# An antibody Fv against a carrier domain

Target, a carrier domain-containing protein from Alphaproteobacteria: MASDKGEAEITAWCVAHLAKGLRRPAEKIDPQAKFTRLGVDSAMAVYLVAELEEWLGRELAPELAFEYPTIATLARHLAGEPD

Starting Fv: VH: QVQLVQSGAEVKKPGSSVKVSCKASGGTLSEYAIGWVRQAPGQGLEWVGSVIPVFDRANYARKFQGRVTITADKSSNIAYMELTSLRFEDTAVYYCARVVIIKAAKSPGRFSAVMDVWGQGTTVTVSS VL: QSALTQPPSASGSPGQSVTISCTGTYNDVRKLYFFSWYQQHAGKVPKLMIFESSKRPSGVPDRFSGSKSGNTASLTVSGLQAEDEADYYCSSFNRKKMLHVFGGGTKLTVL

Predicted structure:
Amino acid sequence: MASDKGEAEITAWCVAHLAKGLRRPAEKIDPQAKFTRLGVDSAMAVYLVAELEEWLGRELAPELAFEYPTIATLARHLAGEPD
Amino acid sequence: QVQLVQSGAEVKKPGSSVKVSCKASGGTLSEYAIGWVRQAPGQGLEWVGSVIPVFDRANYARKFQGRVTITADKSSNIAYMELTSLRFEDTAVYYCARVVIIKAAKSPGRFSAVMDVWGQGTTVTVSS
Amino acid sequence: QSALTQPPSASGSPGQSVTISCTGTYNDVRKLYFFSWYQQHAGKVPKLMIFESSKRPSGVPDRFSGSKSGNTASLTVSGLQAEDEADYYCSSFNRKKMLHVFGGGTKLTVL
């Protein structure tokens, strides 16, 4: 396994990454909100999963952003799926 | 509506570098990716690479790895492509294009990535 | 880089239908799910004609249609008109590498 990141760490990473990309304070990035409410469109969500793939060292389908449309659900899925 | 306007034609010597600009208007670069496509005289379209400005991530076709740098300046709304160590075969029209992701309605979890807005092209001629 | 193979030329008379093929290798097709098509008139910039293998952007006439079967995408131009004379490129997106692939192009001549 190239990554041993847990749900909390993945959540924090996503929050920090989107805060930088959207130019917002991290505390304004609600991990329970749908990406669309955060102003994250389909393209940005696809690109976020690509960034996660590089960081986690795992092969990730970019479509995960559509199946798990919040940071929280995405992070939970990734933490529960070893591969 | 989004428009992409590129810098003017360049004549360069072999071994030199060129930096082509692509200014976006009617939208912001943080909302999409900018791709670069070239077309040599009488030839087909060839992907060079892209930049994803929101994450400062660039992706390059293997052929150009090590010679190309694609960047974006979100504050000025300009993307750039720099190609170094120019060769005669780098003579081409270089296009920038907006890359958009379109979610497939009837194929859950699938999407198209396409270039729906193109710059006018920048002719780069490599000549001794 | 993966190749998408197109015939170098195609032709038809006004009012006829022409189909242009775009074939990927078996391994590339598993990484390339949807295909798109671009039209380029001589001296002009490319224009998106088909996405998601079969859908048309707003403003593209319905005489342009696309399909996919196995590792082959097809563009069909029905009711051929003189202004359809152009180069046509298929393209797809490699989601793992975040890279686009173009076919070699097909020159369509209206006789």
């Amino acid at each position: 396994m190239a990554s041993d990141k847990g749900e909390a760490e993945i959540t924090a990473w996503c929050v920090a990454h989107l805060a930088k990309g959207l130019r917002r304070p991290a505390e304004k990035i609600d991990p329970q909100a749908k990406f669309t409410r955060l102003g994250v469109d389909s393209a940005m969500a696809v690109y976020l999963v690509a960034e996660l793939e590089e960081w986690l060292g795992r092969e990730l389908a970019p479509e995960l952003a559509f199946e798990y449309p919040t940071i929280a659900t995405l992070a939970r899925h990734l933490a529960g799926e070893p591969d | 509506q989004v428009q992409l306007v590129q810098s003017g034609a360049e004549v360069k010597k072999p071994g030199s570098s060129v930096k082509v600009s692509c200014k976006a208007s009617g939208g912001t670069l943080s909302e999409y990716a900018i791709g670069w496509v070239r077309q040599a005289p009488g030839q087909g379209l060839e992907w060079v690479g892209s930049v994803i400005p929101v994450f400062d991530r660039a992706n390059y076709a293997r052929k150009f790895q090590g010679r190309v740098t694609i960047t974006a300046d979100k504050s000025s709304n300009i993307a750039y492509m720099e190609l170094t160590s120019l060769r005669f075969e780098d003579t081409a029209v270089y296009y920038c294009a907006r890359v958009v992701i379109i979610k497939a309605a009837k194929s859950p979890g699938r999407f198209s990535a396409v270039m729906d807005v193109w710059g006018q092209g920048t002719t780069v001629t490599v000549s001794s | 880089q993966s190749a998408l193979t197109q015939p170098p030329s195609a032709s038809g008379s006004p009012g006829q239908s022409v189909t242009i093929s775009c074939t990927g290798t078996y391994n590339d097709v598993r990484k390339l799910y949807f295909f798109s098509w671009y039209q380029q008139h001589a001296g002009k910039v490319p224009k998106l004609m088909i996405f998601e293998s079969s859908k048309r952007p707003s403003g593209v006439p319905d005489r342009f249609s696309g399909s996919k079967s196995g590792n082959t995408a097809s563009l069909t131009v029905s009711g051929l008109q003189a202004e359809d004379e152009a180069d046509y490129y298929c393209s797809s997106f490699n989601r793992k590498k975040m890279l686009h692939v173009f076919g070699g192009g097909t020159k369509l001549t209206v006789l």

## The site

The site is mostly helical. Target L18, L22, A43, M44, V46, Y47, L48, P62 and F66 offer hydrophobic surface, bordered by acidic E51, E53, E54, E59, E63 and E67. Numbering is sequential along each chain, not by an antibody scheme.

All structures and binding outcomes here are computational estimates, and none has been measured. Each variant is built from and compared with the current lead, initially the starting Fv.

## Heavy-chain loops around target M44 and Y47

Q: What do heavy-chain S30→G, R57→K and I101→S do together?

A: Computed binding drops sharply, and no reliable pose emerges. In the lead, S30 grazes target M44, R57 forms salt bridges with target E51 and E54, and I101 rests on target S42 and A43. Lysine keeps the charge, but serine gives up hydrophobic bulk, one possible cause.

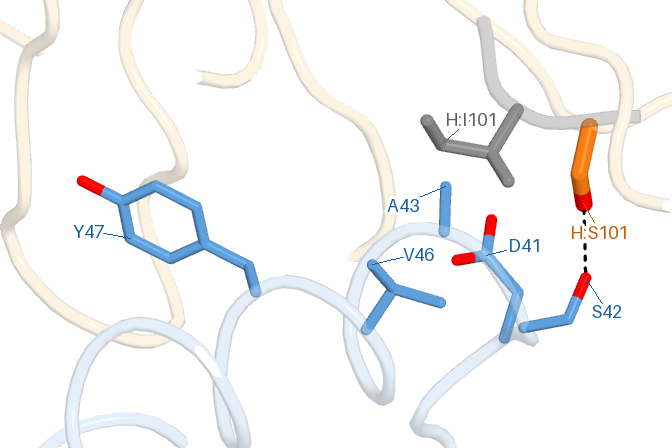
Heavy-chain I101→S near target S42, A43 and Y47, with the old side chain gray, the new one orange and target residues blue. Only one of the repeated predictions is pictured each time, with dashes for its possible hydrogen bonds; the description keeps to bonds found in a majority of the models.

Q: How does heavy-chain S30→Q with F55→S fare?

A: It is a far poorer predicted binder, with an uncertain pose. F55 in CDR-H2 lies against target H17, L18, M44, Y47, L48 and E51. A small polar serine could hardly cover that surface, making it a likelier culprit than the replacement at peripheral position 30.

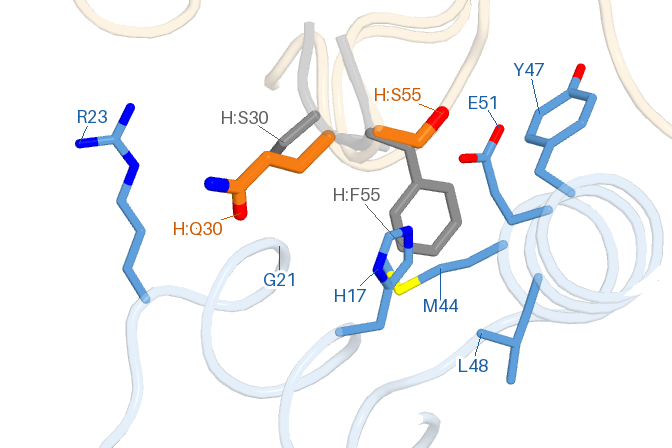
Heavy-chain F55→S and S30→Q, laid onto the earlier pose, near target H17, R23, M44 and Y47.

Q: What about heavy-chain V54→F alone?

A: Computed binding goes up, and this variant becomes the lead. Valine reaches target G21 and M44, while phenylalanine also reaches L18 and L22. The ring probably fills space left open by the target's glycine. Heavy-chain D56 gains a salt bridge to target K20, although F55 loses target M44.

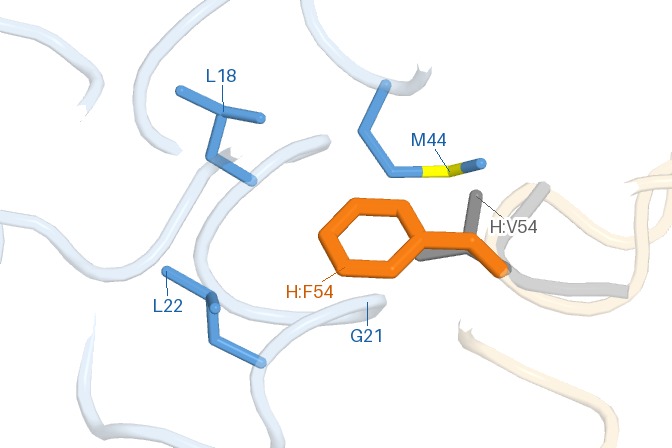
Heavy-chain V54→F among target L18, G21, L22 and M44.

Q: What follows from heavy-chain I52→L and R110→E?

A: The variant ranks lower. Leucine still meets target Y47, but position 110 loses its faint contact with target E63 and F66. Light-chain R95 also loses its salt bridge to target E63. Adding negative charge near this acidic patch may be unfavorable.

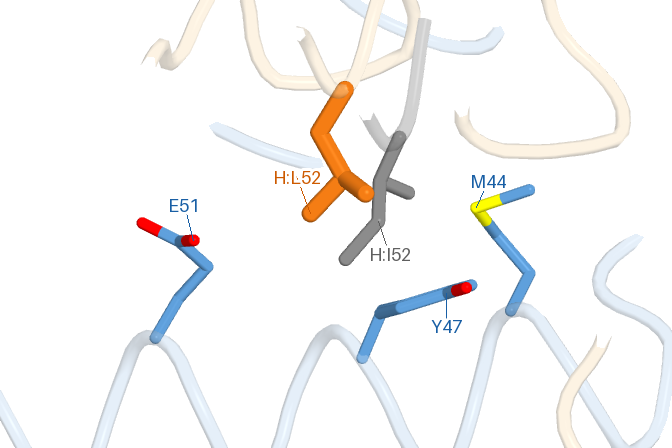
Heavy-chain I52→L beside target M44, Y47 and E51.

Q: How do heavy-chain I101→Q and light-chain R95→Y compare with the lead?

A: The modelled interface deteriorates badly. Glutamine hydrogen-bonds to target Y47 but gives up isoleucine's contact with V46. Tyrosine stays on target P62 but cannot form arginine's salt bridge with E63. The new hydrogen bond apparently does not repay these losses.

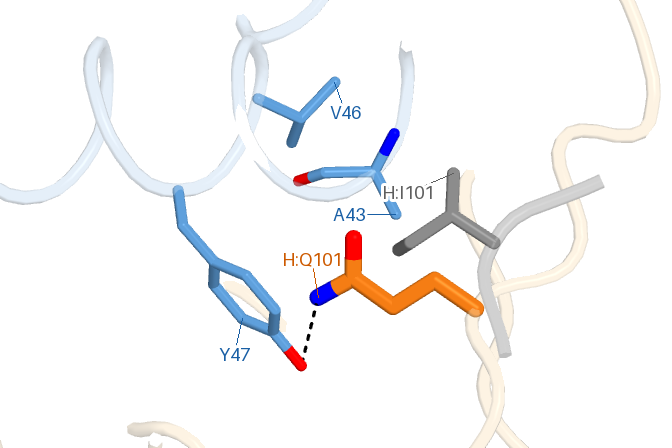
Heavy-chain I101→Q against target A43, V46 and Y47.

Q: What happens with heavy-chain A33→Y, I52→L and R57→S?

A: The variant ranks far lower and has no dependable pose. A33 and I52 both touch target Y47, so a bulky tyrosine may crowd that spot. Serine also removes the charge that pairs with target E51 and E54.

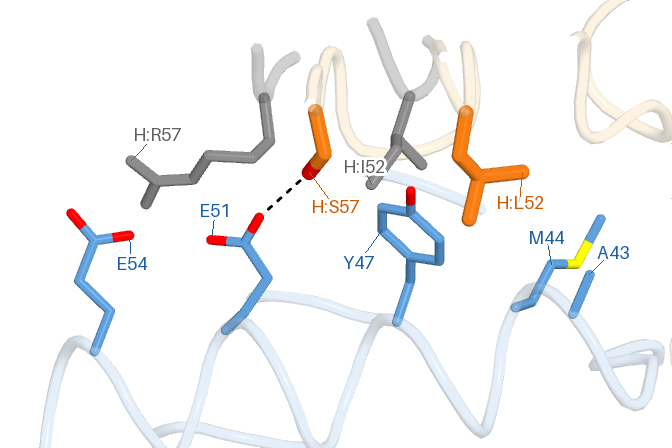
Heavy-chain R57→S and I52→L near target Y47, E51 and E54.

## CDR-H3 and the acidic borders

Q: What is the effect of heavy-chain V99→L and F111→V?

A: The pair is predicted to be deleterious. Position 99 only brushes target Y47 either way. F111 spans target V46, P62, E63 and F66, whereas valine scarcely reaches V46, suggesting lost packing as the cause. Light-chain R95 switches its salt bridge from target E63 to E53.

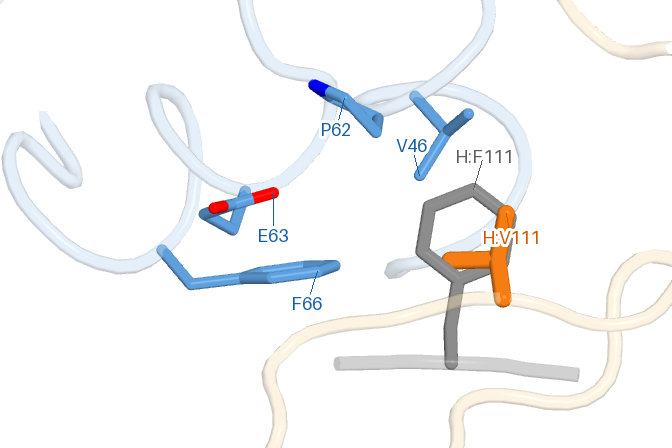
Heavy-chain F111→V facing target V46, P62, E63 and F66.

Q: And heavy-chain F55→M, R57→Y and R110→V?

A: Computed binding falls steeply, leaving no trustworthy pose. Methionine lacks the flat ring that lies against target H17, Y47 and L48, and tyrosine cannot form salt bridges with target E51 and E54. Either could matter more than position 110, which has little contact to lose.

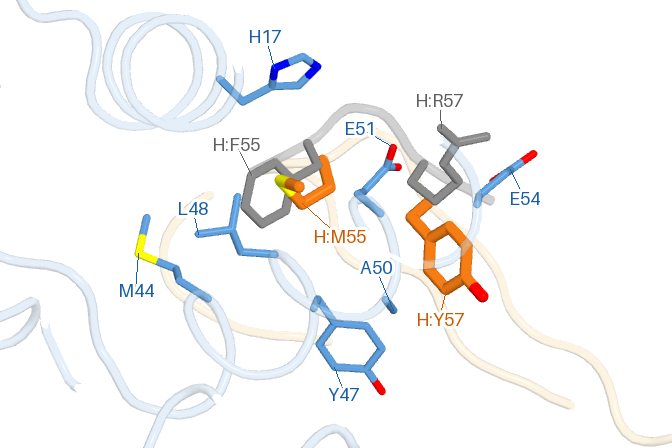
Heavy-chain F55→M and R57→Y near target H17, Y47, L48, E51 and E54.

Q: How does heavy-chain R57→Y behave alongside F111→R?

A: This is a much poorer predicted binder, and its placement is unresolved. One replacement removes a positive charge from beside target E51 and E54. The other puts one on the largely hydrophobic patch of target V46, P62 and F66. Both are plausible mismatches.

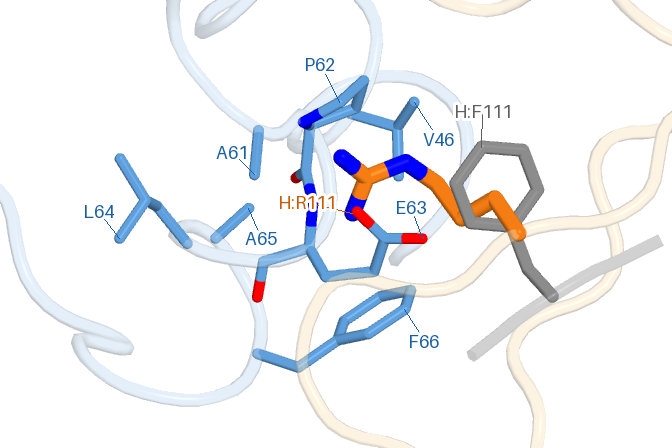
Heavy-chain F111→R, laid onto the earlier pose, near target V46, P62, E63 and F66.

## CDR-H2 and its neighbors

Q: What comes of heavy-chain S30→R and I52→F?

A: The modelled interface improves, and the lead takes both replacements. F52 extends the contact from target Y47 to A43 and M44. R30 hydrogen-bonds to the backbone of target G21, though it sits near the like-charged target R23. Heavy-chain R57 also settles against target Y47. Broader packing, the hydrogen bond or both may explain the gain.

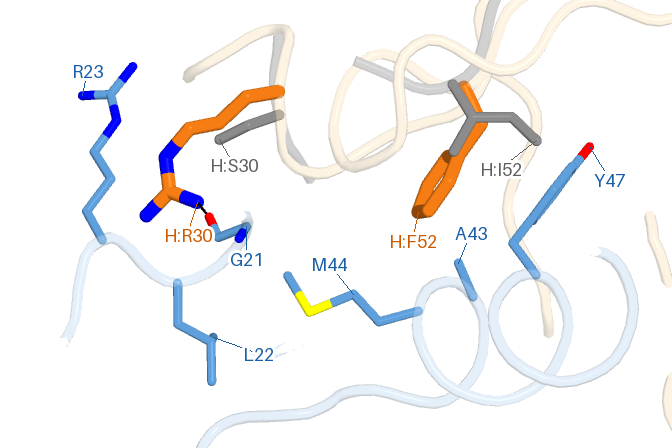
Heavy-chain I52→F and S30→R near target G21, R23, A43, M44 and Y47.

Q: What do heavy-chain F52→W and F111→I do?

A: They are predicted to be strongly deleterious. Tryptophan gains a backbone hydrogen bond with target Y47 but loses M44, and light-chain M98 leaves target Y47. Isoleucine keeps all of F111's partners. The larger ring may fit poorly, but the contacts do not fully explain so large a drop.

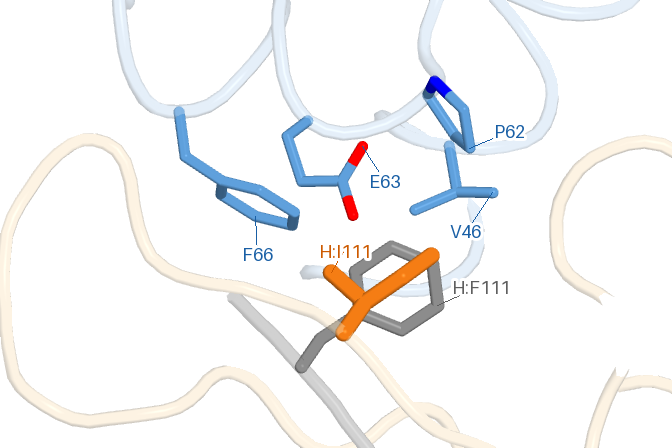
Heavy-chain F111→I against target V46, P62, E63 and F66.

Q: Where does heavy-chain F54→M with N59→R rank?

A: It ranks far lower. Methionine touches the same target residues as the ring, and position 59 stays marginal, shifting from target Y47 to A50. Heavy-chain R30 loses its hydrogen bond to target G21, and R57 leaves target Y47. A rigid ring may support these neighboring contacts better.

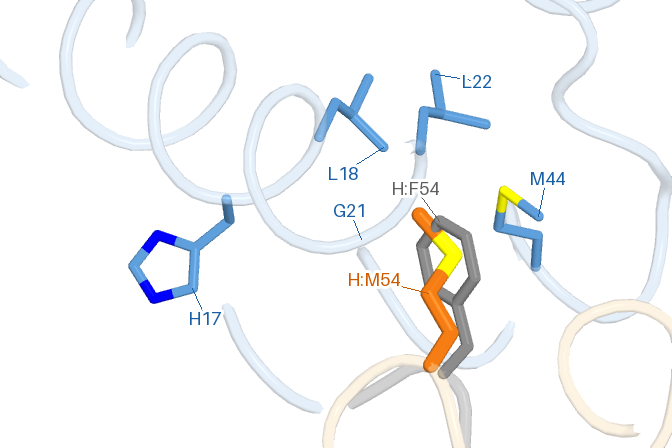
Heavy-chain F54→M among target L18, G21, L22 and M44.

Q: What about heavy-chain F52→L with light-chain R95→T?

A: Computed binding goes down markedly. Leucine keeps target Y47 but loses A43 and M44. Threonine keeps target P62 but loses the E63 salt bridge. Packing and charge pairing disappear together, so their costs cannot be separated.

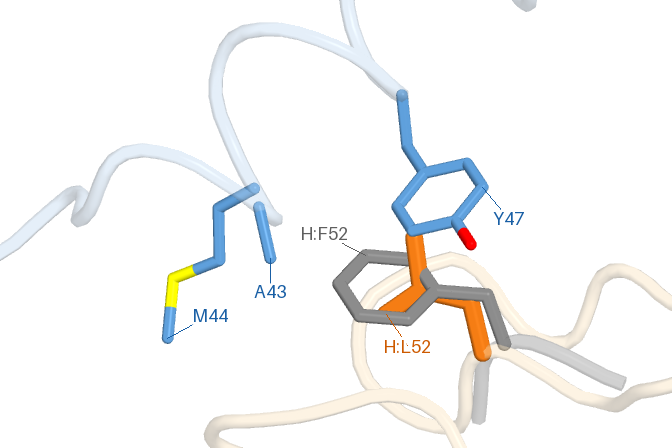
Heavy-chain F52→L beside target A43, M44 and Y47.

## The rim and the light chain

Q: How do heavy-chain E31→N and light-chain M98→L fare?

A: The variant is a better predicted binder and becomes the lead. N31 stays on target M44, while L98 keeps target Y47 and loses V46. These contacts do not explain the gain, though shedding a negative charge may help against an acidic target.

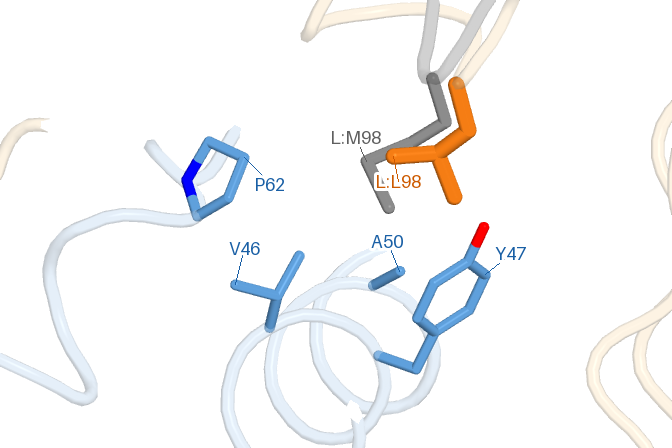
Light-chain M98→L near target V46, Y47, A50 and P62.

Q: What results from heavy-chain G109→N and R110→L with light-chain K31→Y?

A: The combination is predicted to be beneficial, and all three replacements carry forward. Previously these positions have little or no target contact. Now N109 lies against target E63, F66 and E67, L110 against E63, and Y31 against P62. Light-chain K96 gains a salt bridge to target E53 and a hydrogen bond to the L60 backbone. Wider coverage probably accounts for the gain.

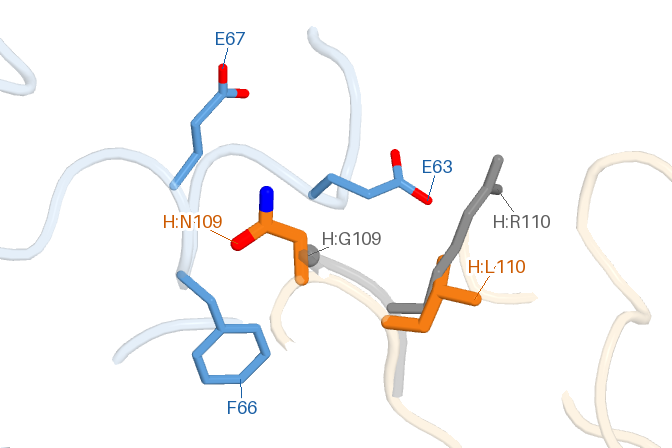
Heavy-chain G109→N and R110→L beside target E63, F66 and E67.

Q: What does heavy-chain V100→E do alone?

A: It is predicted to be about neutral, so the lead keeps valine. Neither side chain contacts the target consistently, which probably explains why the charge is tolerated. A new hydrogen bond from heavy-chain N31 to target D41 brings no clear advantage.

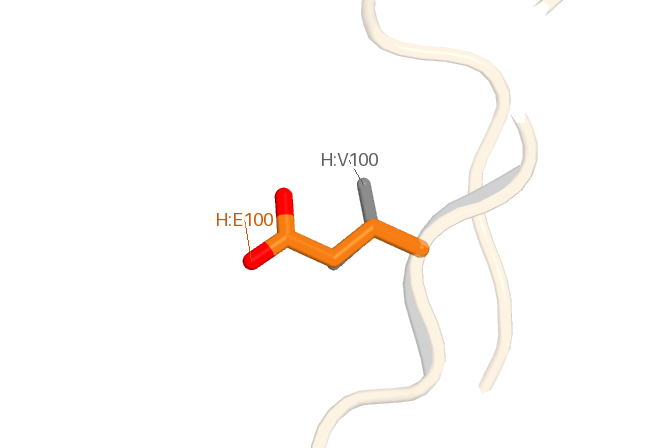
Heavy-chain V100→E, with no target residue close enough to draw.

Q: What happens with heavy-chain S50→V and light-chain R95→G?

A: The modelled interface deteriorates severely, and no convincing pose remains. S50 only skims target Y47, whereas R95 rests on target P62 and pairs with E63. Losing the arginine is the likelier cause, although valine could also crowd CDR-H2.

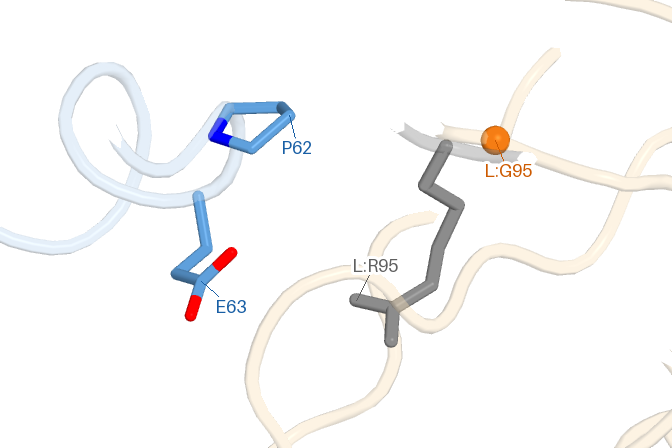
Light-chain R95→G near target P62 and E63.

## The assembled interface

The best design carries heavy-chain S30→R, E31→N, I52→F, V54→F, G109→N and R110→L, plus light-chain K31→Y and M98→L. It ranks far above the start, and its interface is predicted with confidence.

Its sequence: VH: QVQLVQSGAEVKKPGSSVKVSCKASGGTLRNYAIGWVRQAPGQGLEWVGSVFPFFDRANYARKFQGRVTITADKSSNIAYMELTSLRFEDTAVYYCARVVIIKAAKSPNLFSAVMDVWGQGTTVTVSS VL: QSALTQPPSASGSPGQSVTISCTGTYNDVRYLYFFSWYQQHAGKVPKLMIFESSKRPSGVPDRFSGSKSGNTASLTVSGLQAEDEADYYCSSFNRKKLLHVFGGGTKLTVL

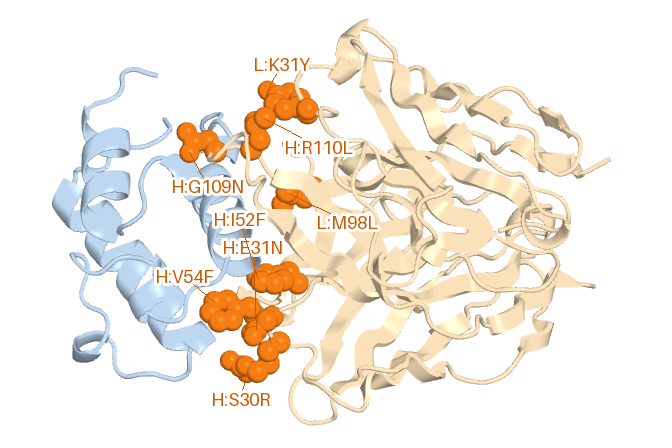
The final complex, with the target pale blue, the binder pale orange and the side chains that differ from the start as orange spheres.

## What this target wants

The predictions favor phenylalanines at heavy-chain 52, 54 and 55, covering the target from H17 and L22 across to M44, Y47 and L48. They also favor heavy-chain I101 on target A43 and F111 on target V46, P62 and F66. Only F54 shows its benefit in isolation, so the other preferences are inferred from combined replacements.

At the acidic borders, the models favor heavy-chain R57 facing target E51 and E54, light-chain R95 facing E63, and light-chain K96 facing E53 and E59. Positive charge is not needed everywhere: neutral heavy-chain N109 and L110 and light-chain Y31 extend the footprint around target P62 to E67.

The predictions argue against shrinking the core phenylalanines, enlarging heavy-chain 52 to tryptophan, putting polar side chains at heavy-chain 55, 101 or 111, and replacing heavy-chain R57 or light-chain R95.